# Designing a nanobody against a phage gp6-like head-tail connector protein

Target, a phage gp6-like head-tail connector protein: MEKSVLPLLKARLGISTDVRDPLLNAIISGIGSDCENTYGITLEEGKPEHILFVLDWATWKYQHPEDGTTPRSIQFRLKNLIIGKVGVSNEQSDVG

Starting nanobody, numbered sequentially along the chain: EVQLVESGGGLVQPGGSLRLSCAASGFPIDSDKWIHWVRRAPGKGEELVARMIPDLDFTYYADSVKGRFTISADISKNTAYLQMNSLRVEDTAVYYCARSSRGPGDLSSLDGIDHWGQGTLVTVSS

Every structure and binding effect described here was computed, and none was measured.

## The CDR loops and the target helices

The first design, D32K in the binder's CDR1, gave a predicted gain in affinity. D32 had rested against target T38. Lysine kept that contact and added a salt bridge to target D34, although binder W34 stopped touching target Y39. Replacing a negative charge with a positive one near an acidic residue probably accounted for the gain. This design became the parent sequence, the basis for further mutations.

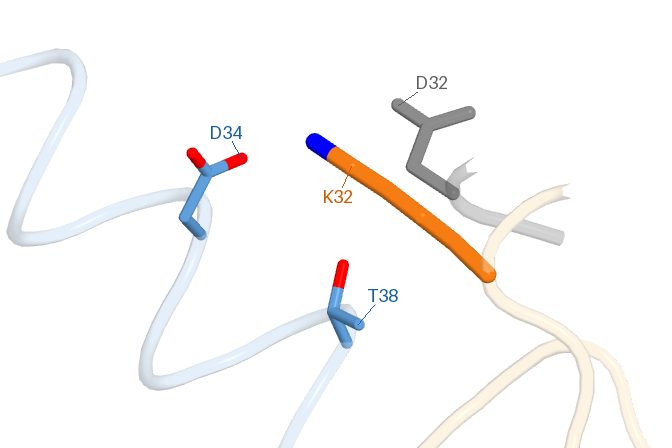
D32K beside target D34 and T38, with the old side chain in gray, the new one in orange and target residues in blue. Throughout, dashed lines are the polar contacts of just the one model drawn; the description keeps to bonds found in a majority of the models.

Combining K32S, L56F and D106Q in the binder produced a large predicted loss. In the parent sequence, K32 paired with target D34, L56 in CDR2 nestled among target Y39, Q75, L78 and K79, and D106 in CDR3 had no lasting contact. The mutant could not be placed reliably on the target. Serine cannot form the salt bridge, and phenylalanine may have crowded the leucine's site, but these effects could not be separated. None of the mutations was kept.

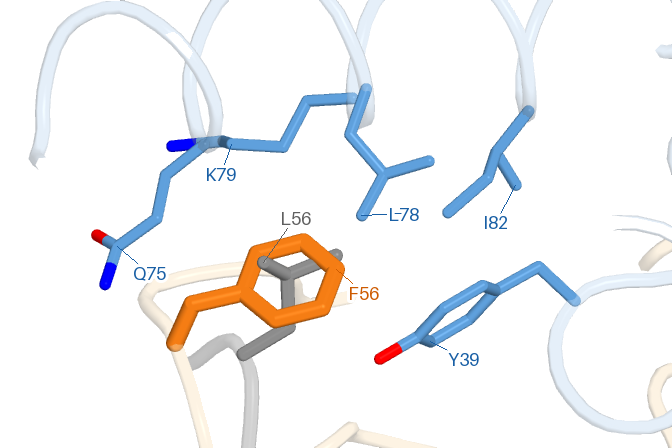
L56F among target Y39, Q75, L78, K79 and I82.

A design carrying F58G, S101F and G103D ranked far worse than the parent sequence and was dropped. Binder F58 in CDR2 had lain against target K79, I82 and I83. In CDR3, S101 had grazed target N37, while G103 had formed backbone-to-backbone hydrogen bonds with target N37 and T38. No dependable model of the new complex emerged. Removing the ring could have cost nonpolar contact, and larger side chains in CDR3 could have pushed the backbones apart.

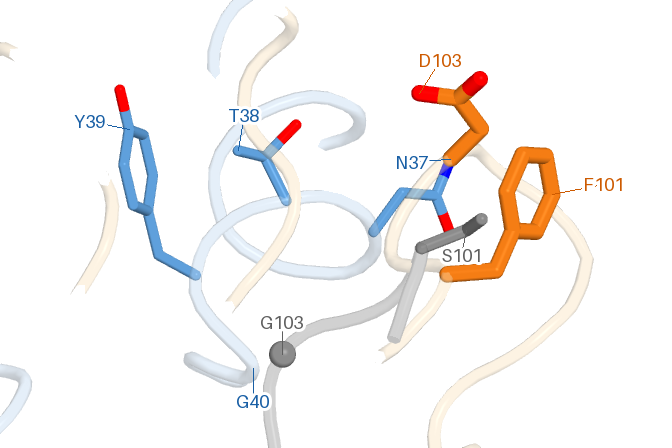
G103D and S101F near target N37, T38, Y39 and G40, with the variant superimposed on the earlier design's pose.

On its own, binder F58Y was computed to be unfavorable. Tyrosine still touched target K79 and I82 but lost the contact that phenylalanine had made with target I83. The two side chains differ only by a hydroxyl group, which is costly to bury without a hydrogen-bond partner and may have shifted the ring on this largely nonpolar surface. The parent sequence retained F58.

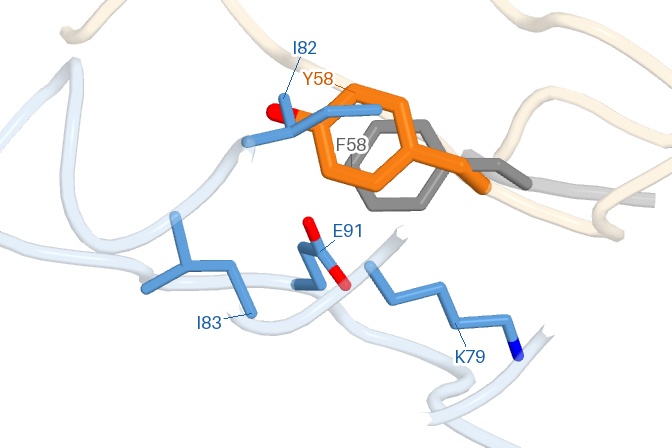
F58Y with target K79, I82, I83 and E91.

## Polar contacts of CDR3 and CDR2

Predicted affinity was higher with G105K in the binder's CDR3. Glycine had offered only a backbone hydrogen bond to target K85, whereas lysine formed a salt bridge with target E36 and a hydrogen bond with target T42. Its long, flexible side chain apparently brought a positive charge to polar partners that glycine could not reach. G105K joined D32K in the parent sequence.

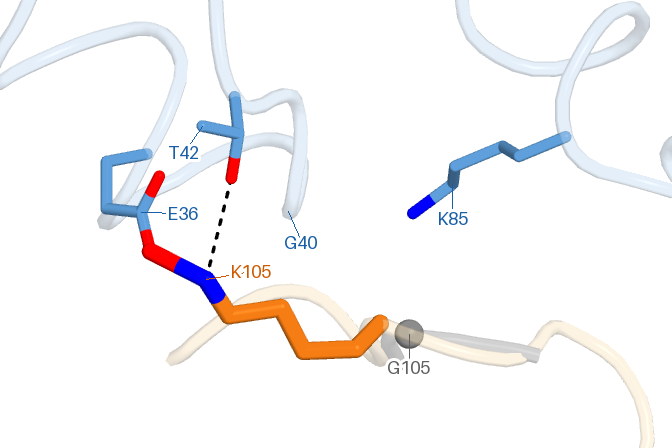
G105K with target E36, G40, T42 and K85.

D55E in the binder's CDR2 left predicted affinity essentially unchanged. Aspartate had only brushed target Q75, and glutamate, longer by a methylene group, formed a hydrogen bond with target Y39. A new hydrogen bond need not bring a net benefit, since both partners give up interactions with water to make it. The parent sequence stayed as it was.

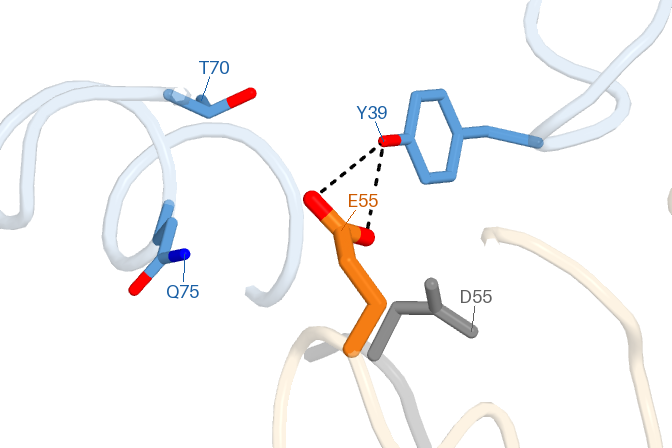
D55E near target Y39, T70 and Q75.

At the neighboring binder position, P54L also ranked about level with the parent sequence. Neither proline nor leucine made persistent contact with the target. Binder D55 picked up a hydrogen bond to target Y39, so once again a bond to that tyrosine appeared without a clear predicted gain. P54L was not carried forward.

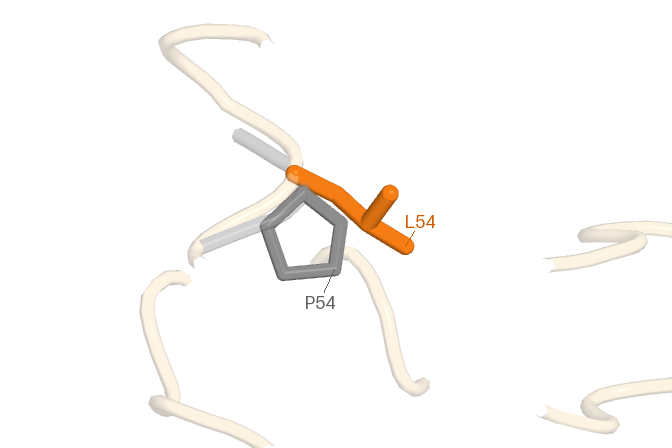
P54L, with no target residue close enough to be drawn.

Binder K105Y brought a predicted loss. The salt bridge to target E36 and the hydrogen bond to target T42 disappeared, leaving tyrosine in only glancing contact with target G40, T42 and K85. Lysine had now outranked both glycine and tyrosine, which suggested that this site rewarded charge and reach more than bulk. K105 was retained.

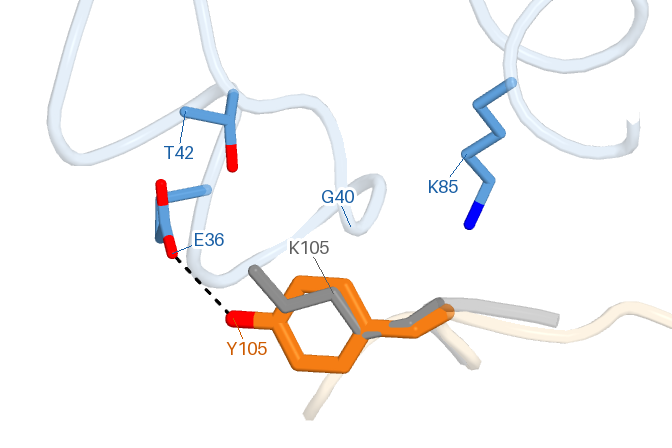
K105Y with target E36, G40, T42 and K85.

## The nonpolar surface around target I82

Together, the binder mutations F58L, G103L and L107G were computed to be strongly unfavorable. In the parent sequence, F58 covered target K79, I82 and I83, G103 bonded to the backbone of target N37 and T38, and L107 in CDR3 leaned on target I82 and V86. The mutant had no well-defined bound arrangement. It reduced the nonpolar surface available to the target while adding bulk where the backbones met, and either change could have contributed. The design was discarded.

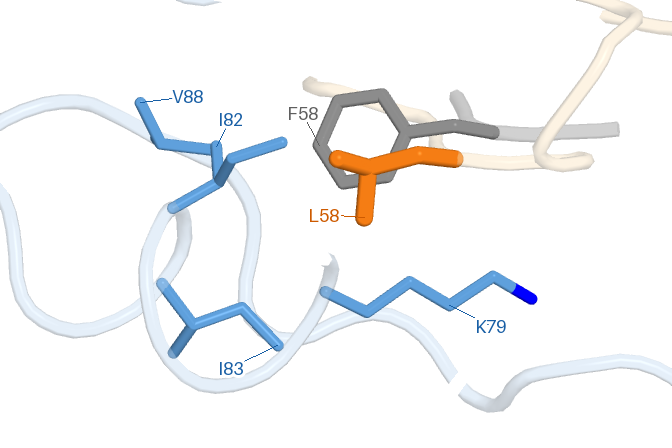
F58L with target K79, I82, I83 and V88.

With F58D alone, the binder's predicted affinity was far lower, and the parent sequence again kept F58. The ring's contacts with target K79, I82 and I83 gave way to a complex too uncertain to interpret. An aspartate might seem a natural partner for target K79, but a lysine also has a long hydrocarbon stem. Together with the isoleucines, that stem probably formed a greasy surface ill suited to a short, charged side chain.

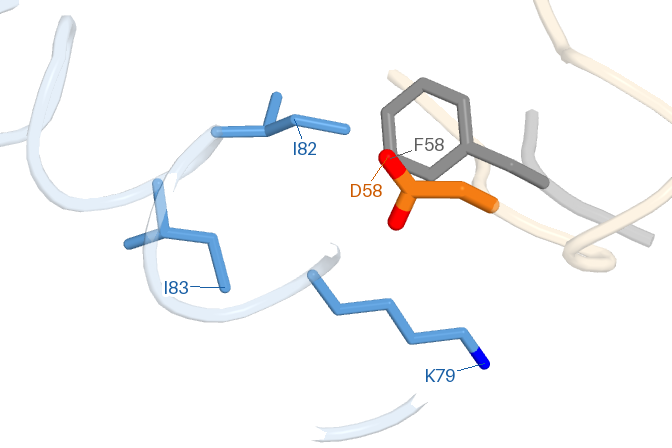
F58D with target K79, I82 and I83.

## CDR1 and CDR2 around target Y39 and K79

The binder combination S31P, K33Q and D55E ranked better than the parent sequence. Positions 31 and 33 in CDR1 had no stable target contact before or after. At position 55, a light touch on target Q75 was replaced by hydrogen bonds to target Y39 and T70. Binder K32 also changed partners, leaving target D34 and T38 to form hydrogen bonds with the same Y39 and T70.

Because D55E alone had been neutral, one or both CDR1 mutations probably mattered, perhaps by reshaping the loop so that K32 and E55 could converge on one site. No design tested either of them separately. All three mutations entered the parent sequence.

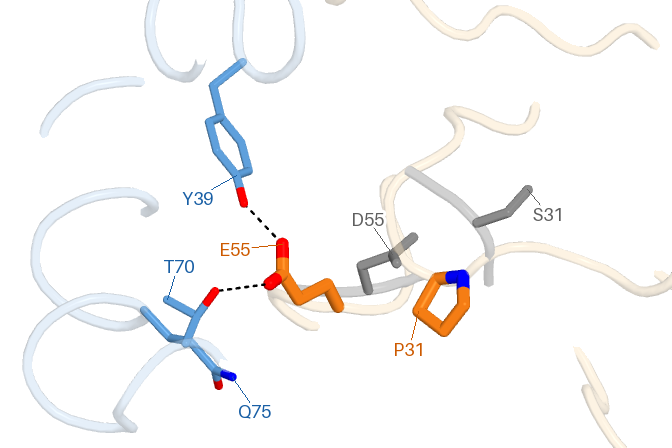
D55E and S31P, with target Y39, T70 and Q75.

Binder D57E was computed to be about neutral and was not adopted. Both aspartate and glutamate made a backbone hydrogen bond to target K79. This fitted a contact that depended little on side-chain length, and the mutation also preserved the charge.

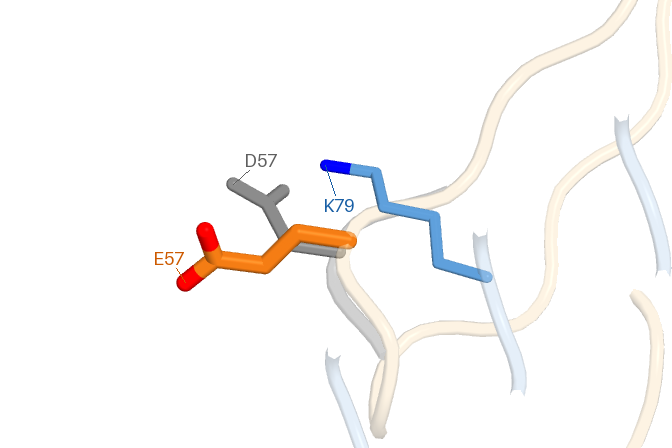
D57E beside target K79.

A large predicted loss followed when L56E, D57W and F58I were introduced together in the binder's CDR2. L56 had fitted among target Y39, Q75, L78 and K79, both L56 and D57 had made backbone hydrogen bonds to that lysine, and F58 had extended the contact to target I82 and I83. The mutant's position on the target was unresolved. A charge in the leucine's site, a bulky tryptophan and the missing phenyl ring were all plausible causes. None of these mutations was retained.

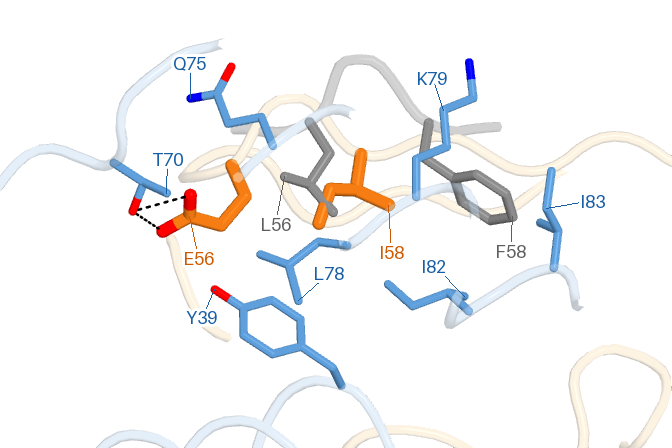
L56E and F58I with target Y39, T70, Q75, L78, K79, I82 and I83.

The binder design F58P ranked far worse and was set aside. Proline only skimmed target K79 and no longer reached target I82 or I83. Elsewhere, binder K105 lost its hydrogen bond to target T42, while binder K32 settled against target T38 and binder E55 against target Y39. Those new contacts evidently did not compensate. Proline's small ring probably could not cover the surface, and it may also have strained the backbone.

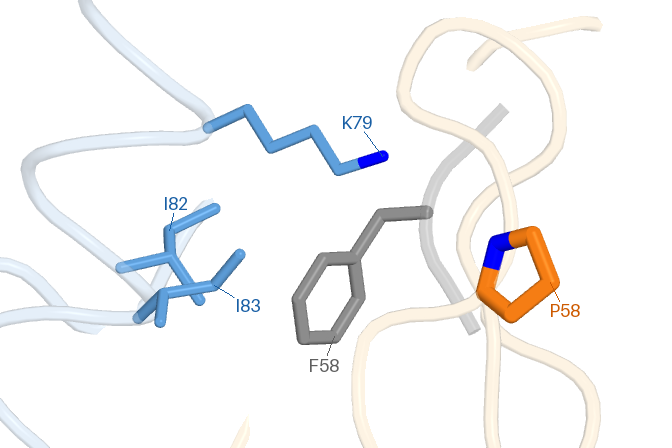
F58P with target K79, I82 and I83.

Predicted affinity was much lower with binder E55S. Glutamate had bonded to target Y39 and T70, whereas serine found no regular partner. Binder K32 also let go of those residues and returned to target D34 and T38, and binder W34 traded its contact with target I82 for one with target Y39. The rearrangement suggested that E55 helped hold K32 in a shared polar network. Thus a residue that had been neutral when first introduced appeared important in this later setting, although the comparison was now with serine instead of aspartate. E55 stayed.

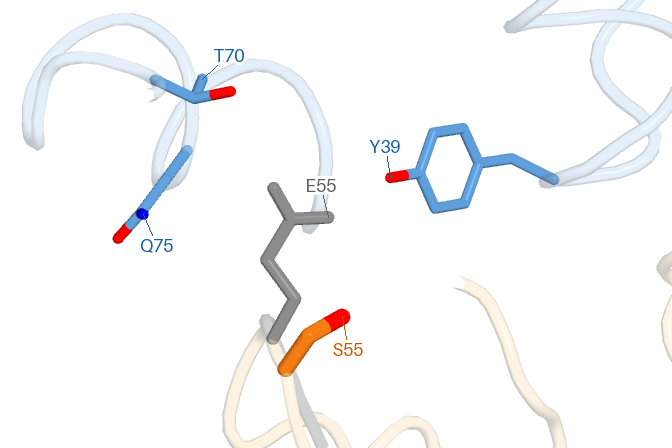
E55S near target Y39, T70 and Q75.

## The CDR3 backbone and the nonpolar side chains of CDR2

S101G in the binder's CDR3 was computed to be highly unfavorable. Serine and glycine both made only marginal contact with target N37 and T38, so the local contacts did not explain the result. Farther away, binder K32 lost its hydrogen bond to target Y39. Glycine allows more backbone conformations and may have loosened the loop, but this remained a conjecture. The parent sequence kept S101.

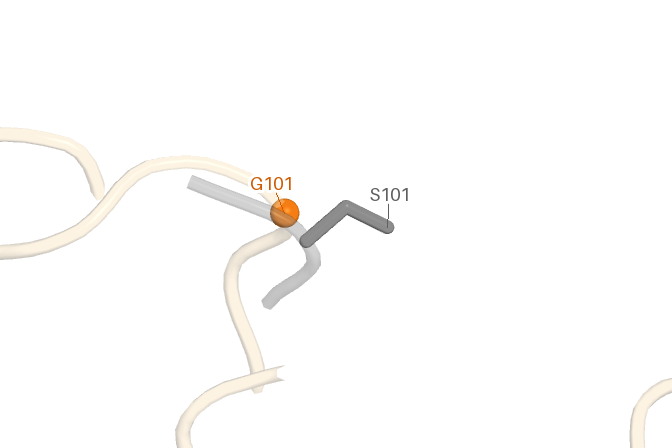
S101G, with no target residue near enough to be drawn.

Binder L56S caused a large predicted loss and was rejected. Leucine had sat against target Y39, Q75, L78 and K79, with a backbone hydrogen bond to the lysine. With serine, no credible binding geometry was found. This design isolated position 56 and suggested that a small polar side chain could not replace leucine's nonpolar bulk.

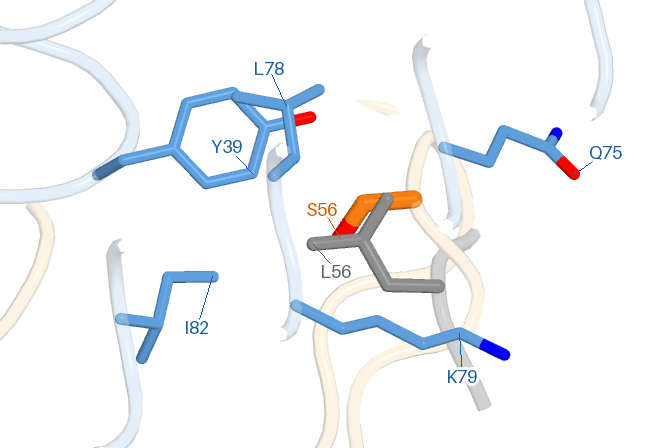
L56S among target Y39, Q75, L78, K79 and I82.

With F58R, the binder ranked far worse than the parent sequence, which was left unchanged. Arginine touched target K79, I82 and I83 just as phenylalanine had, but backbone hydrogen bonds were lost between binder L56 and target K79, binder G103 and target T38, and binder P104 and target K85. A positive charge beside target K79 may have disturbed how the whole binder sat. Touching the same residues was not enough to preserve predicted affinity.

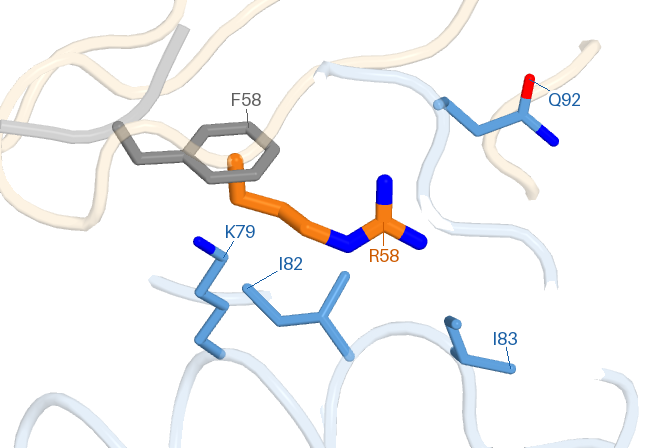
F58R with target K79, I82, I83 and Q92.

## The interface as a whole

The best design carried S31P, D32K, K33Q, D55E and G105K. It ranked far better than the starting nanobody, although confidence in its predicted interface was only moderate.

Final sequence: EVQLVESGGGLVQPGGSLRLSCAASGFPIDPKQWIHWVRRAPGKGEELVARMIPELDFTYYADSVKGRFTISADISKNTAYLQMNSLRVEDTAVYYCARSSRGPKDLSSLDGIDHWGQGTLVTVSS

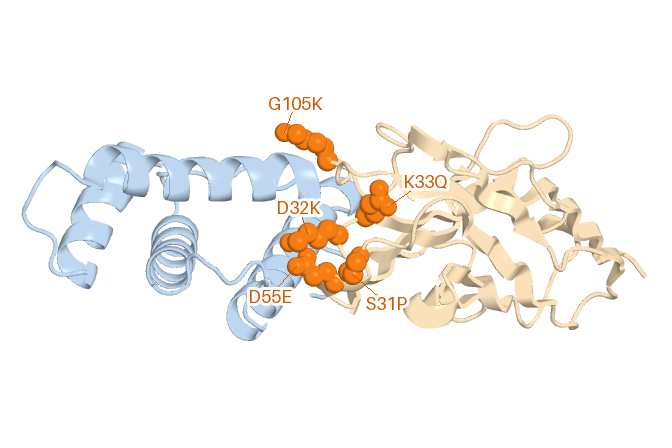
The whole final complex, with the target in pale blue, the binder in pale orange and side chains that differ from the start as orange spheres.

The predictions favored a nonpolar center supplied by the binder's CDR2, with leucine at 56 against target Y39, Q75, L78 and K79, and phenylalanine at 58 across target K79, I82 and I83. Binder W34, I53, Y60 and L107 added contacts over target Y39, I82 and V86, though none was mutated on its own.

Around that center, the predictions favored long, charged binder side chains: lysine at 105 for target E36 and T42, and lysine at 32 with glutamate at 55 for target Y39 and T70, in the presence of binder P31 and Q33. They also favored keeping binder S101. Binder G103 lay backbone to backbone with target N37 and T38, but the case for glycine there rested on combined mutations alone.

The binder changes to avoid, by these predictions, were serine at 55 or 56, glycine at 101, tyrosine at 105, and a charged residue, proline or even tyrosine in place of F58.